The site on this Mss4-like protein from Fomitopsidaceae poses a problem of mixed chemistry: it is built largely from loops, where greasy side chains lie among charges and exposed backbone. A binder has to cover the nonpolar surface without leaving polar groups buried and unpaired. All the structures and changes in binding here come from computation, not experiment.

The target sequence is: MRRELHRHALAASEPVAPPNVPAGLWEALQRSAITRNRAVGRALAAFPNGAQDLAVDEGQGTLRNKHDLLCPRSGCGSVILKSGIAALVERMSMVLEPPEHTAATLLPPLPVPPGTMNWWFITPNAMAFENIGFSKGVISEGTLSTGKRLKLLSCADCDLGPLGWCEEGGSEFWLACSRVSYRE

The starting minibinder, three helices preceded by a loop, is: RRRRRRRFRWHFRFFRLIKRFHERLLRALQSSPDGLSEEQLERFVRFFAELFNWANRAQDAIEDLPEEAREAAEDAILQRILEKVADFLEELAR

This is the structural model for those sequences.
């Protein structure tokens, strides 16, 4: 039986459309159900030449992700980023996990710095993602010349992370190529 | 003695909301016969980047609250997001 929103005890929590918001948009926001964009993908290890198999030159010399990037958790597959948005960049690895968690993760370990690895580099802001979650700001070993905090990136649907990182308040986002799966 | 570790909030609760506003509003504005001027597009991009950053910081600030207080604070953040979007739409309409 549907709860009566007109009962006095609940009247103060009843949603009210803000002024100047189109009614159709307000109605869409009031739907609690969210249809998540999900797909089945392949892990980086399934590609014979690694990240190079997953990038294409879309002009101007920048290699872009050929496939949508998905949450790698079995049974999730939430679309994190659409194809053509990230740049493939090789740079030094990062220590993303706190030391006490390095031995028990669902995600492949990353090379130990100063070892290098492939990253998907995303700009100019978080609206580039289809779905992404953020940690609170954290301090990570040797990560920023400014001394600023990192935010760790995760799948917002299932909380799997860290998939990558960004500087707190920054406009540049980095996903580990080994920590996402690739839509076919 | 069991050490209670508070779970990280890995997902930003409002990302999908803000993303959907961004997409729907951009599509609606681009379908206008006049479209968006370069100035309006720059303001659109900046507004949503700042809205996201504001909401992300606001959620960080309430992370440590007890569950009931956190839910009420999250509702307040939601209302502020809607107000900021409405204000932006009014500004664009001028």
């Amino acid at each position: 039986m549907r709860r009566e929103l007109h009962r006095h005890a609940l009247a103060a929590s009843e949603p009210v459309a803000p002024p100047n918001v189109p009614a159709g948009l307000w109605e869409a926001l009031q739907r609690s159900a969210i249809t998540r964009n999900r797909a089945v993908g392949r892990a980086l290890a399934a590609f014979p030449n690694g990240a190079q198999d997953l990038a294409v030159d879309e002009g101007q010399g920048t290699l872009r992700n050929k496939h949508d990037l998905l949450c790698p958790r079995s049974g999730c597959g939430s679309v994190i980023l659409k194809s053509g948005i990230a740049a493939l960049v090789e740079r030094m690895s990062m220590v993303l996990e706190p030391p006490e968690h390095t031995a028990a993760t669902l995600l492949p370990p990353l090379p130990v710095p100063p070892g290098t690895m492939n990253w998907w580099f995303i700009t100019p802001n978080a609206m580039a993602f289809e779905n992404i979650g953020f940690s609170k700001g954290v301090i990570s070993e040797g990560t920023l010349s400014t001394g600023k905090r990192l935010k760790l990136l995760s799948c917002a649907d299932c909380d799997l992370g860290p998939l990558g990182w960004c500087e707190e308040g920054g406009s540049e986002f980095w996903l580990a190529c080994s920590r996402v799966s690739y839509r076919e | 003695r069991r050490r209670r570790r508070r779970r990280f909030r890995w997902h930003f609760r409002f990302f999908r909301l803000i993303k959907r506003f961004h997409e729907r509003l951009l599509r609606a504005l681009q379908s206008s016969p006049d479209g968006l001027s370069e100035e309006q597009l720059e303001r659109f991009v900046r507004f949503f980047a700042e809205l996201f950053n504001w909401a992300n910081r606001a959620q960080d600030a309430i992370e440590d609250l007890p569950e009931e207080a956190r839910e009420a604070a999250e509702d307040a953040i939601l209302q502020r997001i809607l107000e900021k979007v409405a204000d932006f739409l009014e500004e664009l309409a001028r």

Round 1 makes the binder replacements Trp10Tyr and Glu90Ala. Trp10, in the leading loop, packs on target Ser135, Leu152 and Pro162 and hydrogen-bonds to Phe134 and Ser154; Glu90 grazes target Asn20. The predicted effect is positive, and both enter the running best. The pose shifts, with Tyr10 lying against target Phe134, Ser135, Leu152 to Ser154 and Asp159, while Ala90 makes no lasting contact. The smaller ring may fit better, though the credit cannot be divided.

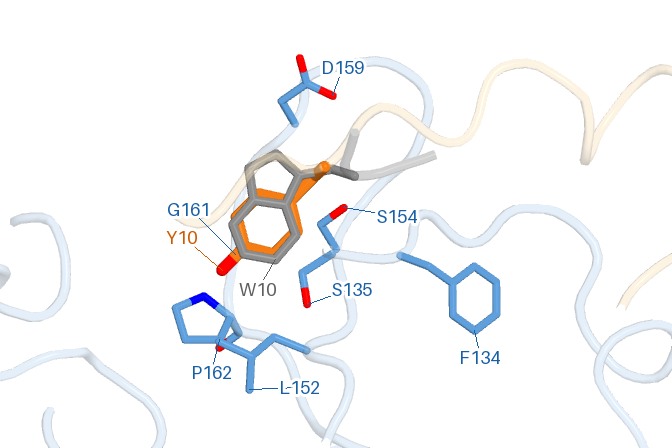
Trp10Tyr near target Phe134, Leu152 and Ser154, with the old side chain gray, the new one orange and the target blue. The close-ups each come from a single predicted structure, whose polar contacts are dashed; a bond that most other predictions lack is treated as absent in the text.

Round 2 tries Arg13Lys, Phe48Ile and Gln79Phe; of the old residues, only Phe48 reaches the target, brushing Met127. The predicted effect is negative. Ile48 packs on target Met127 and Phe79 on Pro15, but binder Glu23 now approaches target Glu130, a repulsion that may offset them.

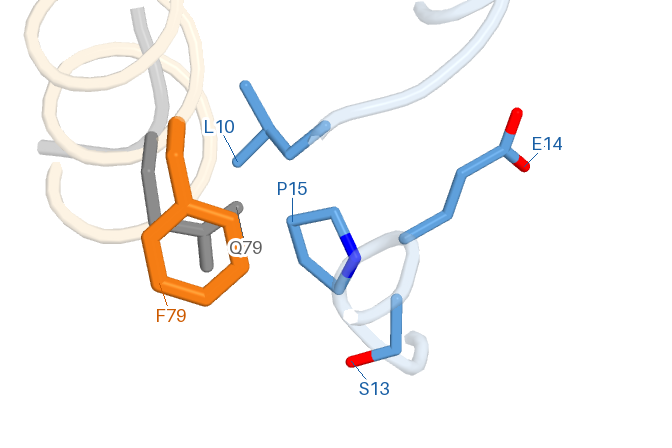
Gln79Phe beside target Glu14 and Pro15.

Round 3 combines Arg7Gln, Phe15Ser and Phe52Trp. Arg7 has no regular partner, but helix 1's Phe15 packs on target Ala126, Met127 and Phe129 to Ile132, and helix 2's Phe52 on Ala126, Met127 and Phe134. Here the predicted effect is strongly negative, and no reliable pose emerges. Serine may leave a cavity, or tryptophan may crowd its neighbours.

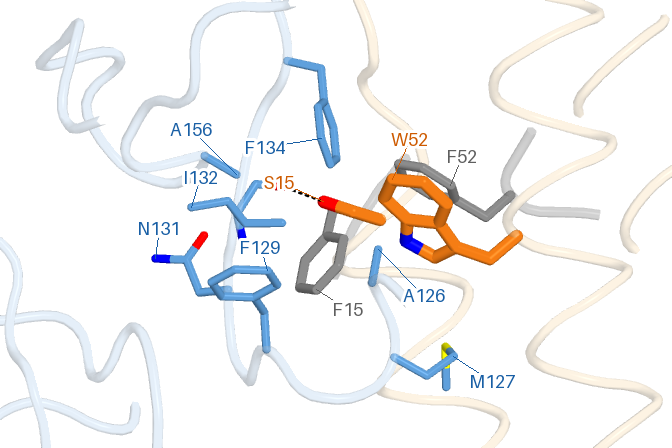
Phe15Ser and Phe52Trp around target Met127, Phe129 and Phe134.

Round 4 pairs Tyr10His with Phe48Glu, changing the ring against target Leu152 and the one skimming Met127. The predicted effect is negative. In a shifted pose, His10 moves to target Gly133, Ala156 and Asp159, and Glu48 only grazes Asn125 and Met127. Leaving the Leu152 surface is a plausible cost.

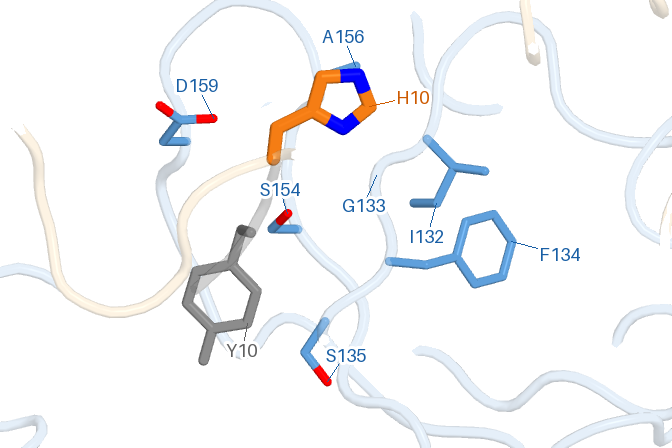
Tyr10His among target Gly133, Ala156 and Asp159.

In round 5, Tyr10Arg replaces that same ring, and Arg20Leu a side chain brushing target Arg31 to Ala33. The pair has a negative predicted effect. The pose moves and Leu20 finds target Leu29, but Arg10 holds nothing consistently, suggesting that a flexible cation cannot stand in for the ring.

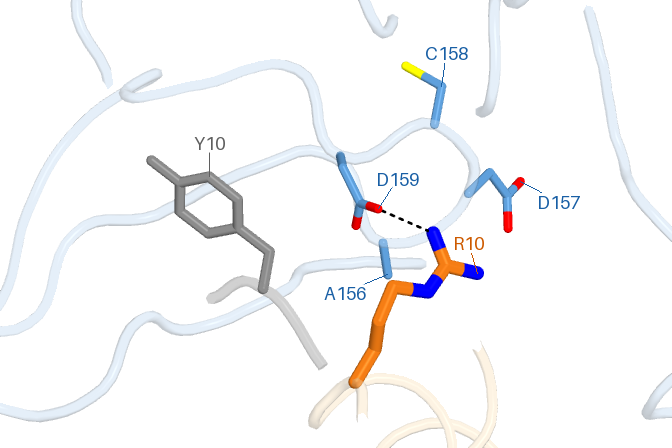
Tyr10Arg near target Asp157 and Asp159, with the old binder laid onto the new pose.

Round 6 brings Phe21Leu, His22Arg and Asn56Gln. Phe21 rests on target Leu29 and Gln30, His22 on Met127, and Asn56 hydrogen-bonds to Lys151. The predicted effect is sharply negative. As the binder shifts, Leu21 packs on target Leu25 and Leu29, Arg22 stays on Met127, and Gln56 trades the hydrogen bond for contact with Phe134. That trade may contribute.

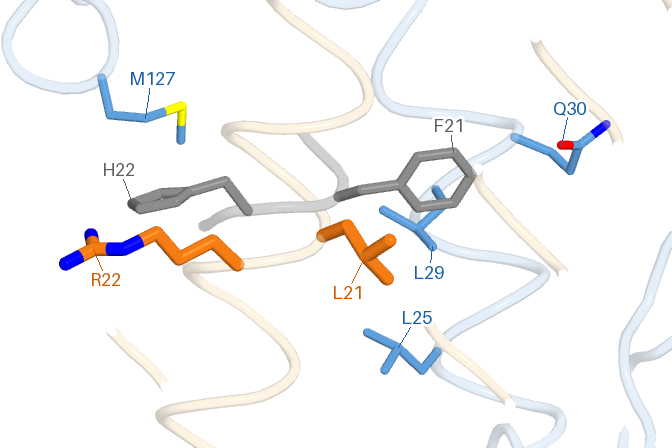
Phe21Leu and His22Arg by target Leu25, Leu29 and Met127.

Round 7 makes Arg16Leu and Asn53Ile. Arg16 forms a salt bridge with target Asp157, while Asn53 just reaches Gly169. The predicted effect comes out negative. Ile53 has no stable contact, and Leu16 packs on target Asn131 and Ala156, probably a poor exchange for the charge pair.

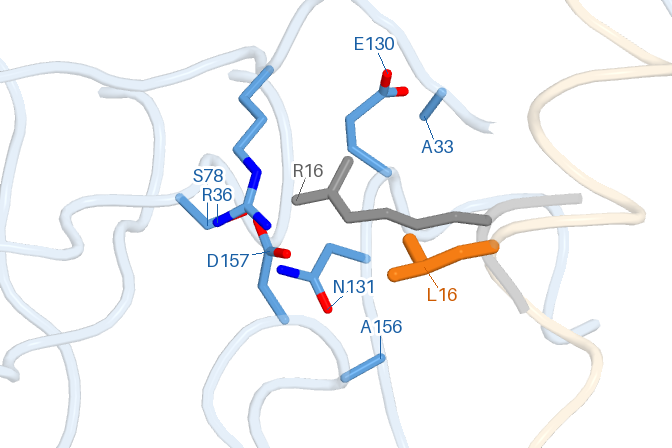
Arg16Leu near target Asn131, Ala156 and Asp157.

Round 8 couples Arg16Leu with Asp60Ala. Besides Arg16's bridge, this concerns Asp60, which pairs with target Lys151, packs on Lys136 and sits near the like-charged Glu168. The predicted effect is heavily negative. Leu16 touches target Asn131, Ala60 hardly reaches Lys136, and binder Phe15 loses target Met127 in a shifted pose. Giving up both salt bridges likely outweighs any relief from repulsion.

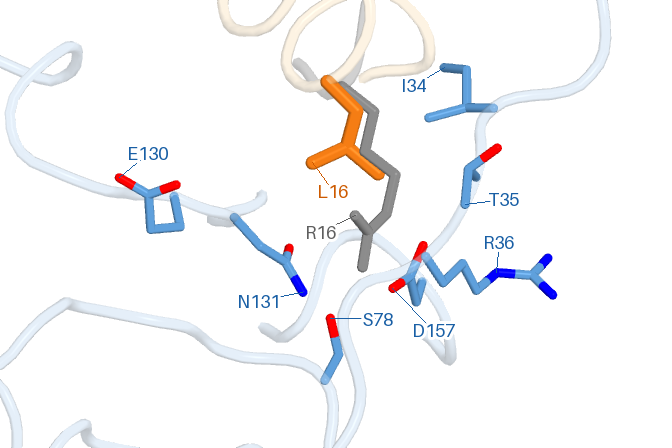
Arg16Leu beside target Asn131 and Asp157.

Round 9 tests Arg16Ile, at the partner of target Asp157, with Leu25Glu, at a residue grazing target Leu29. A large negative effect is predicted, with no dependable pose. Isoleucine cannot make the bridge, and glutamate may put charge in a nonpolar spot.

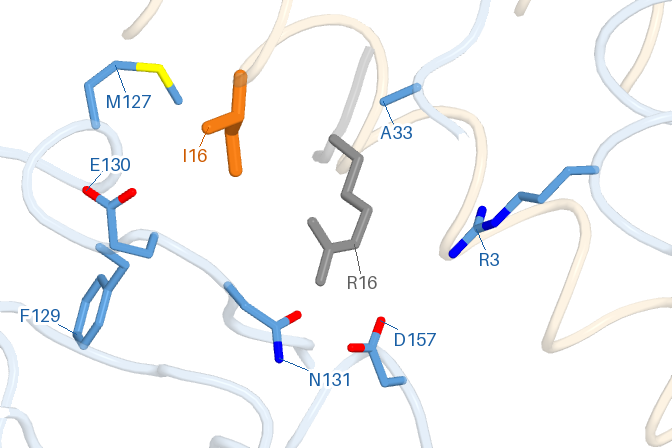
Arg16Ile near target Glu130 and Asp157, with the variant laid onto the earlier design's pose.

Round 10 introduces Arg5Val and Leu17Phe, where the old residues lightly touch target Glu100 and Leu29, respectively. The predicted effect is negative. Neither newcomer keeps a contact, and the shifted binder gains some packing elsewhere, so the contacts offer no clear explanation.

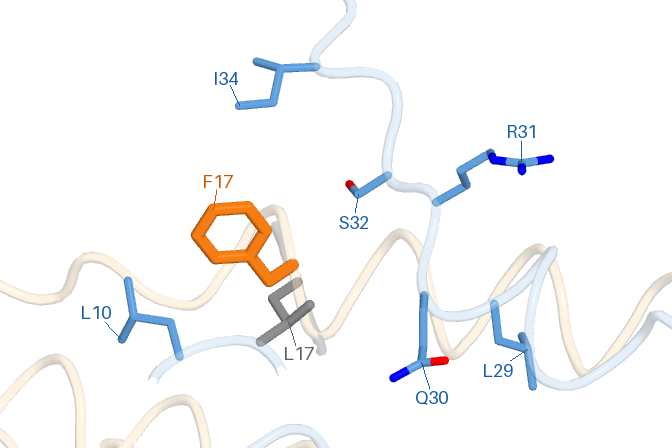
Leu17Phe near target Leu29 and Gln30.

Round 11 joins Arg7His, at a position without a steady partner, to Phe15Asp, at the ring nestled against target Ala126 to Ile132. The predicted effect is severely negative, and the pose becomes uncertain. Burying a carboxylate near target Phe129 and Glu130 would presumably be costly.

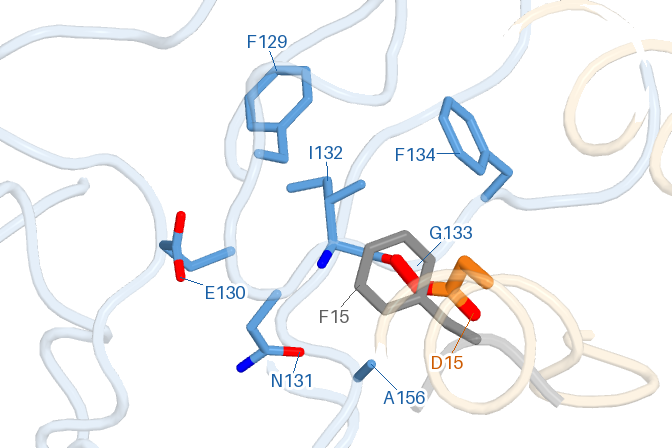
Phe15Asp by target Phe129, Glu130 and Ile132.

Round 12 tries Phe8Tyr and Phe15Met. Phe8 packs on target Pro98 and Leu152, and Phe15 occupies the hollow around Phe129. This has a strongly negative predicted effect. Tyr8 makes only glancing contacts, and Met15 retains just target Phe129, suggesting that hydrophobicity without a ring is not enough.

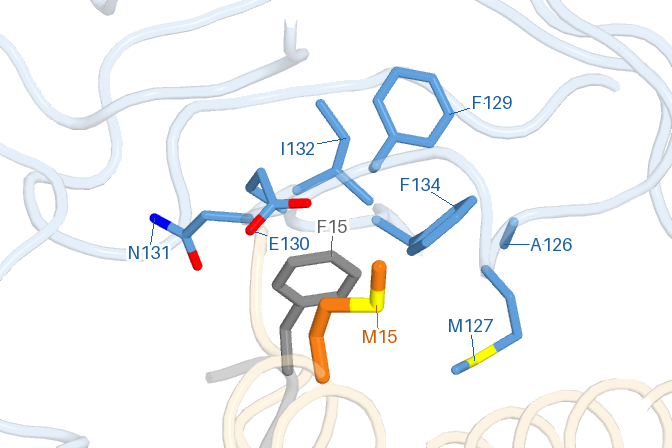
Phe15Met among target Met127, Phe129 and Ile132.

Round 13 takes Phe8Tyr with Leu25Phe and Gln59Phe. Phe8 lies on target Pro98 and Leu152, Leu25 skims Leu29, and Gln59 has no partner. The predicted effect is positive, and all three join the running best. In the adjusted pose, Tyr8 hydrogen-bonds to the backbone of target Leu96 and packs on Glu97, Val138 and Leu152. Phe25 and Phe59 make no persistent contact, but could act indirectly. Tyr8's presence here points to Met15 as the trouble in round 12.

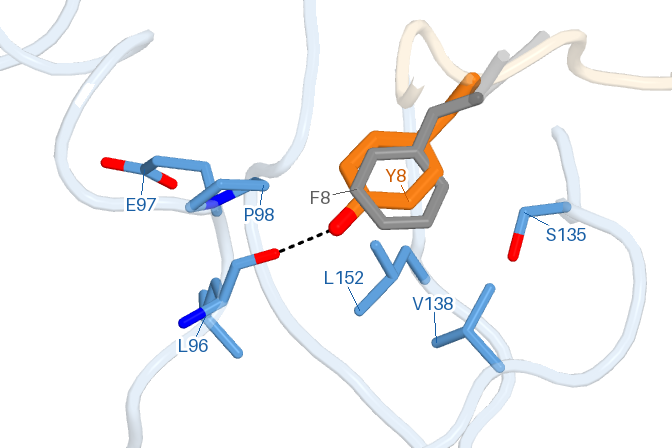
Phe8Tyr beside target Leu96, Val138 and Leu152.

Round 14 swaps ring types with Tyr10Phe and Phe15Tyr, at the positions against target Leu152 and Phe129, respectively. The predicted effect is negative. Phe10 keeps the same partners, while Tyr15 hydrogen-bonds to the backbone of target Ala126 and Phe129 but loses Glu130 and Asn131. The pose shifts and binder Lys19 stops packing on target Glu130, so the added hydroxyl may disturb a close fit.

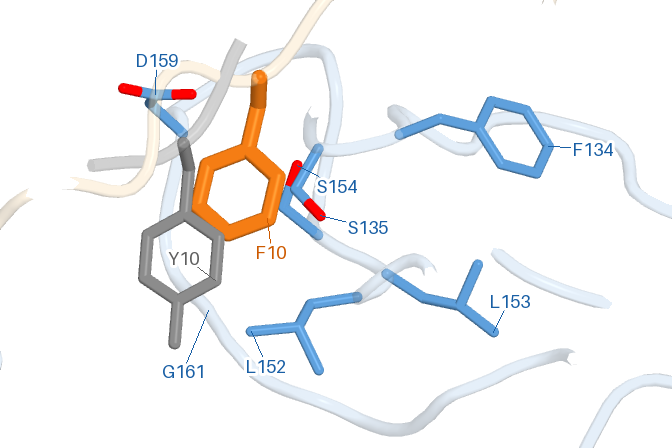
Tyr10Phe against target Phe134, Leu152 and Ser154.

Round 15 makes Arg6Leu, Phe52Met and Leu89Met. Arg6 packs on target His101, Phe52 on Ala126, Met127 and Phe134, and Leu89 brushes Leu25. The predicted effect is about neutral, and the running best stands. Leu6 makes a backbone hydrogen bond to target His101, Met52 keeps only Met127, and Met89 touches nothing steadily. Binder Phe15 sheds contacts as Lys19, Phe48 and Ala49 gain them, perhaps balancing out.

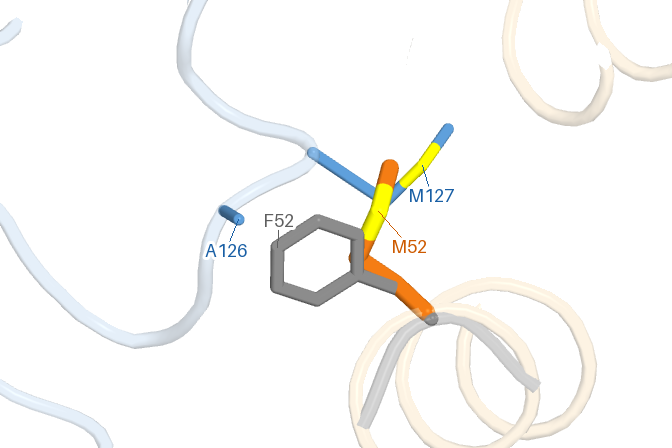
Phe52Met by target Ala126 and Met127, with the old binder laid onto the new pose.

Round 16 combines Ala28Val, at a helix 1 position without a contact, and Phe52His, at the ring on target Ala126, Met127 and Phe134. A positive effect is predicted, and both pass into the running best. Val28 reaches target Leu25, His52 preserves the ring's contacts, and binder Ala49 regains target Asn125. The extra packing may help, though neither replacement is tested alone.

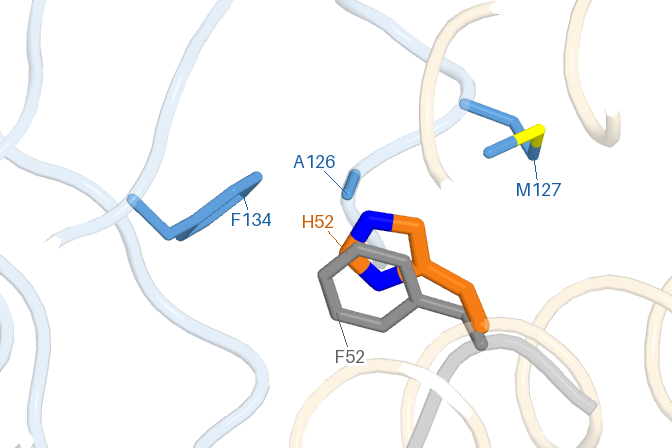
Phe52His against target Ala126, Met127 and Phe134.

Round 17 tries Arg7Pro, His11Asp and Asn56Gln. Arg7 now packs on target Pro98 and His101, His11 shares a backbone hydrogen bond with Phe134, and Asn56 contacts Phe134 and hydrogen-bonds to Lys151. The predicted effect is strongly negative. Pro7 keeps target His101 and Gln56 keeps its partners, but Asp11 loses hold, and binder Phe14 leaves target Phe134. The lost backbone pairing is the likeliest cause.

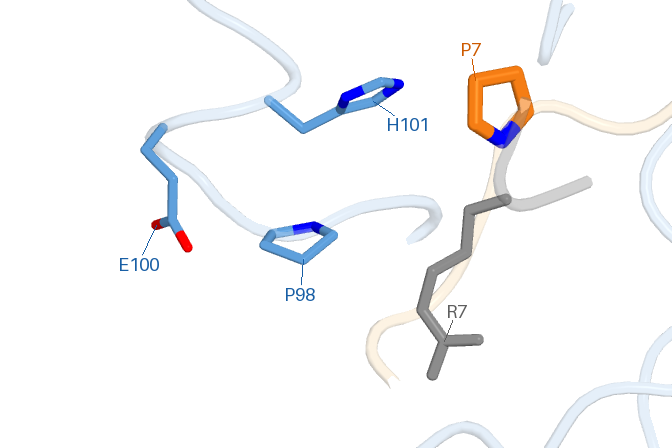
Arg7Pro near target Pro98 and His101.

Round 18 pairs Arg7Pro, again at target Pro98 and His101, with Glu83Gln, at a helix 3 position with no partner. The predicted effect is negligible, so neither is kept. Pro7 holds both contacts and Gln83 makes none, which suggests proline was not the main problem in round 17.

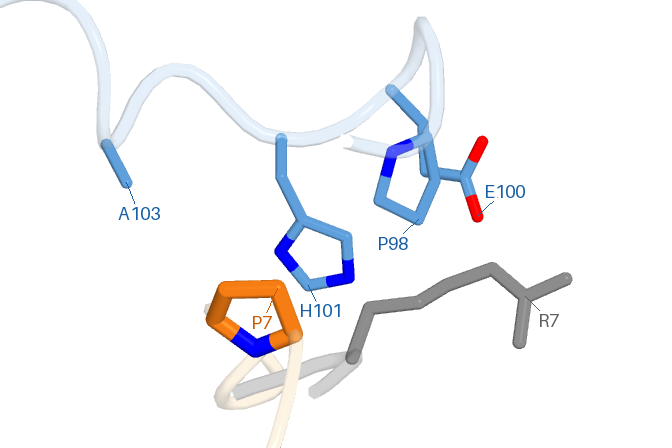
Arg7Pro alongside target Pro98, Glu100 and His101.

The best design overall comes from round 16 and carries Phe8Tyr, Trp10Tyr, Leu25Phe, Ala28Val, Phe52His, Gln59Phe and Glu90Ala. It has a confidently modelled interface and is predicted to bind far better than the start.

Its sequence is: RRRRRRRYRYHFRFFRLIKRFHERFLRVLQSSPDGLSEEQLERFVRFFAELHNWANRAFDAIEDLPEEAREAAEDAILQRILEKVADFLAELAR

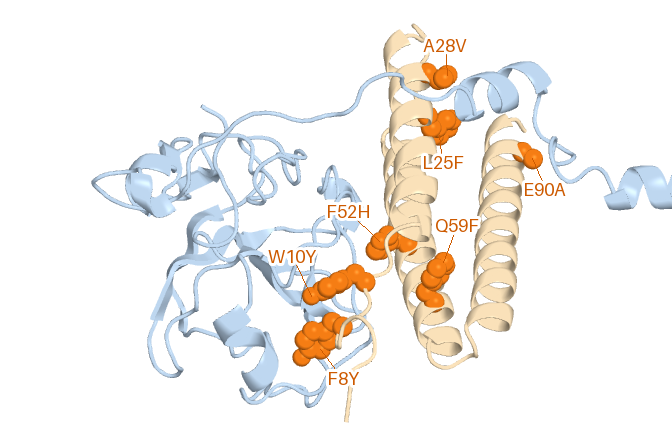
The whole final complex, with the target pale blue, the binder pale orange and side chains that differ from the start as orange spheres.

The predictions favor a binder anchored by well-fitted rings: phenylalanine at 15 against target Ala126 to Ile132, tyrosines at 8 and 10 around target Leu152, and a compact ring such as histidine at 52 over target Met127 and Phe134. Around these, they favor keeping binder His11's backbone bond to target Phe134, Arg16's bridge to target Asp157, Lys19's to target Glu130, and Asn56 and Asp60 at target Lys151. Modest nonpolar packing, such as binder Val28 on target Leu25, also appears welcome.

Because replacements come in groups, the warnings are inferences. The predictions argue against replacing binder Phe15, even with methionine or tyrosine, against histidine or arginine at 10 and aspartate at 11, and against trading salt bridges for greasy side chains. Lengthening binder Asn56 and bringing binder Glu23 toward target Glu130 also accompany poorer predictions.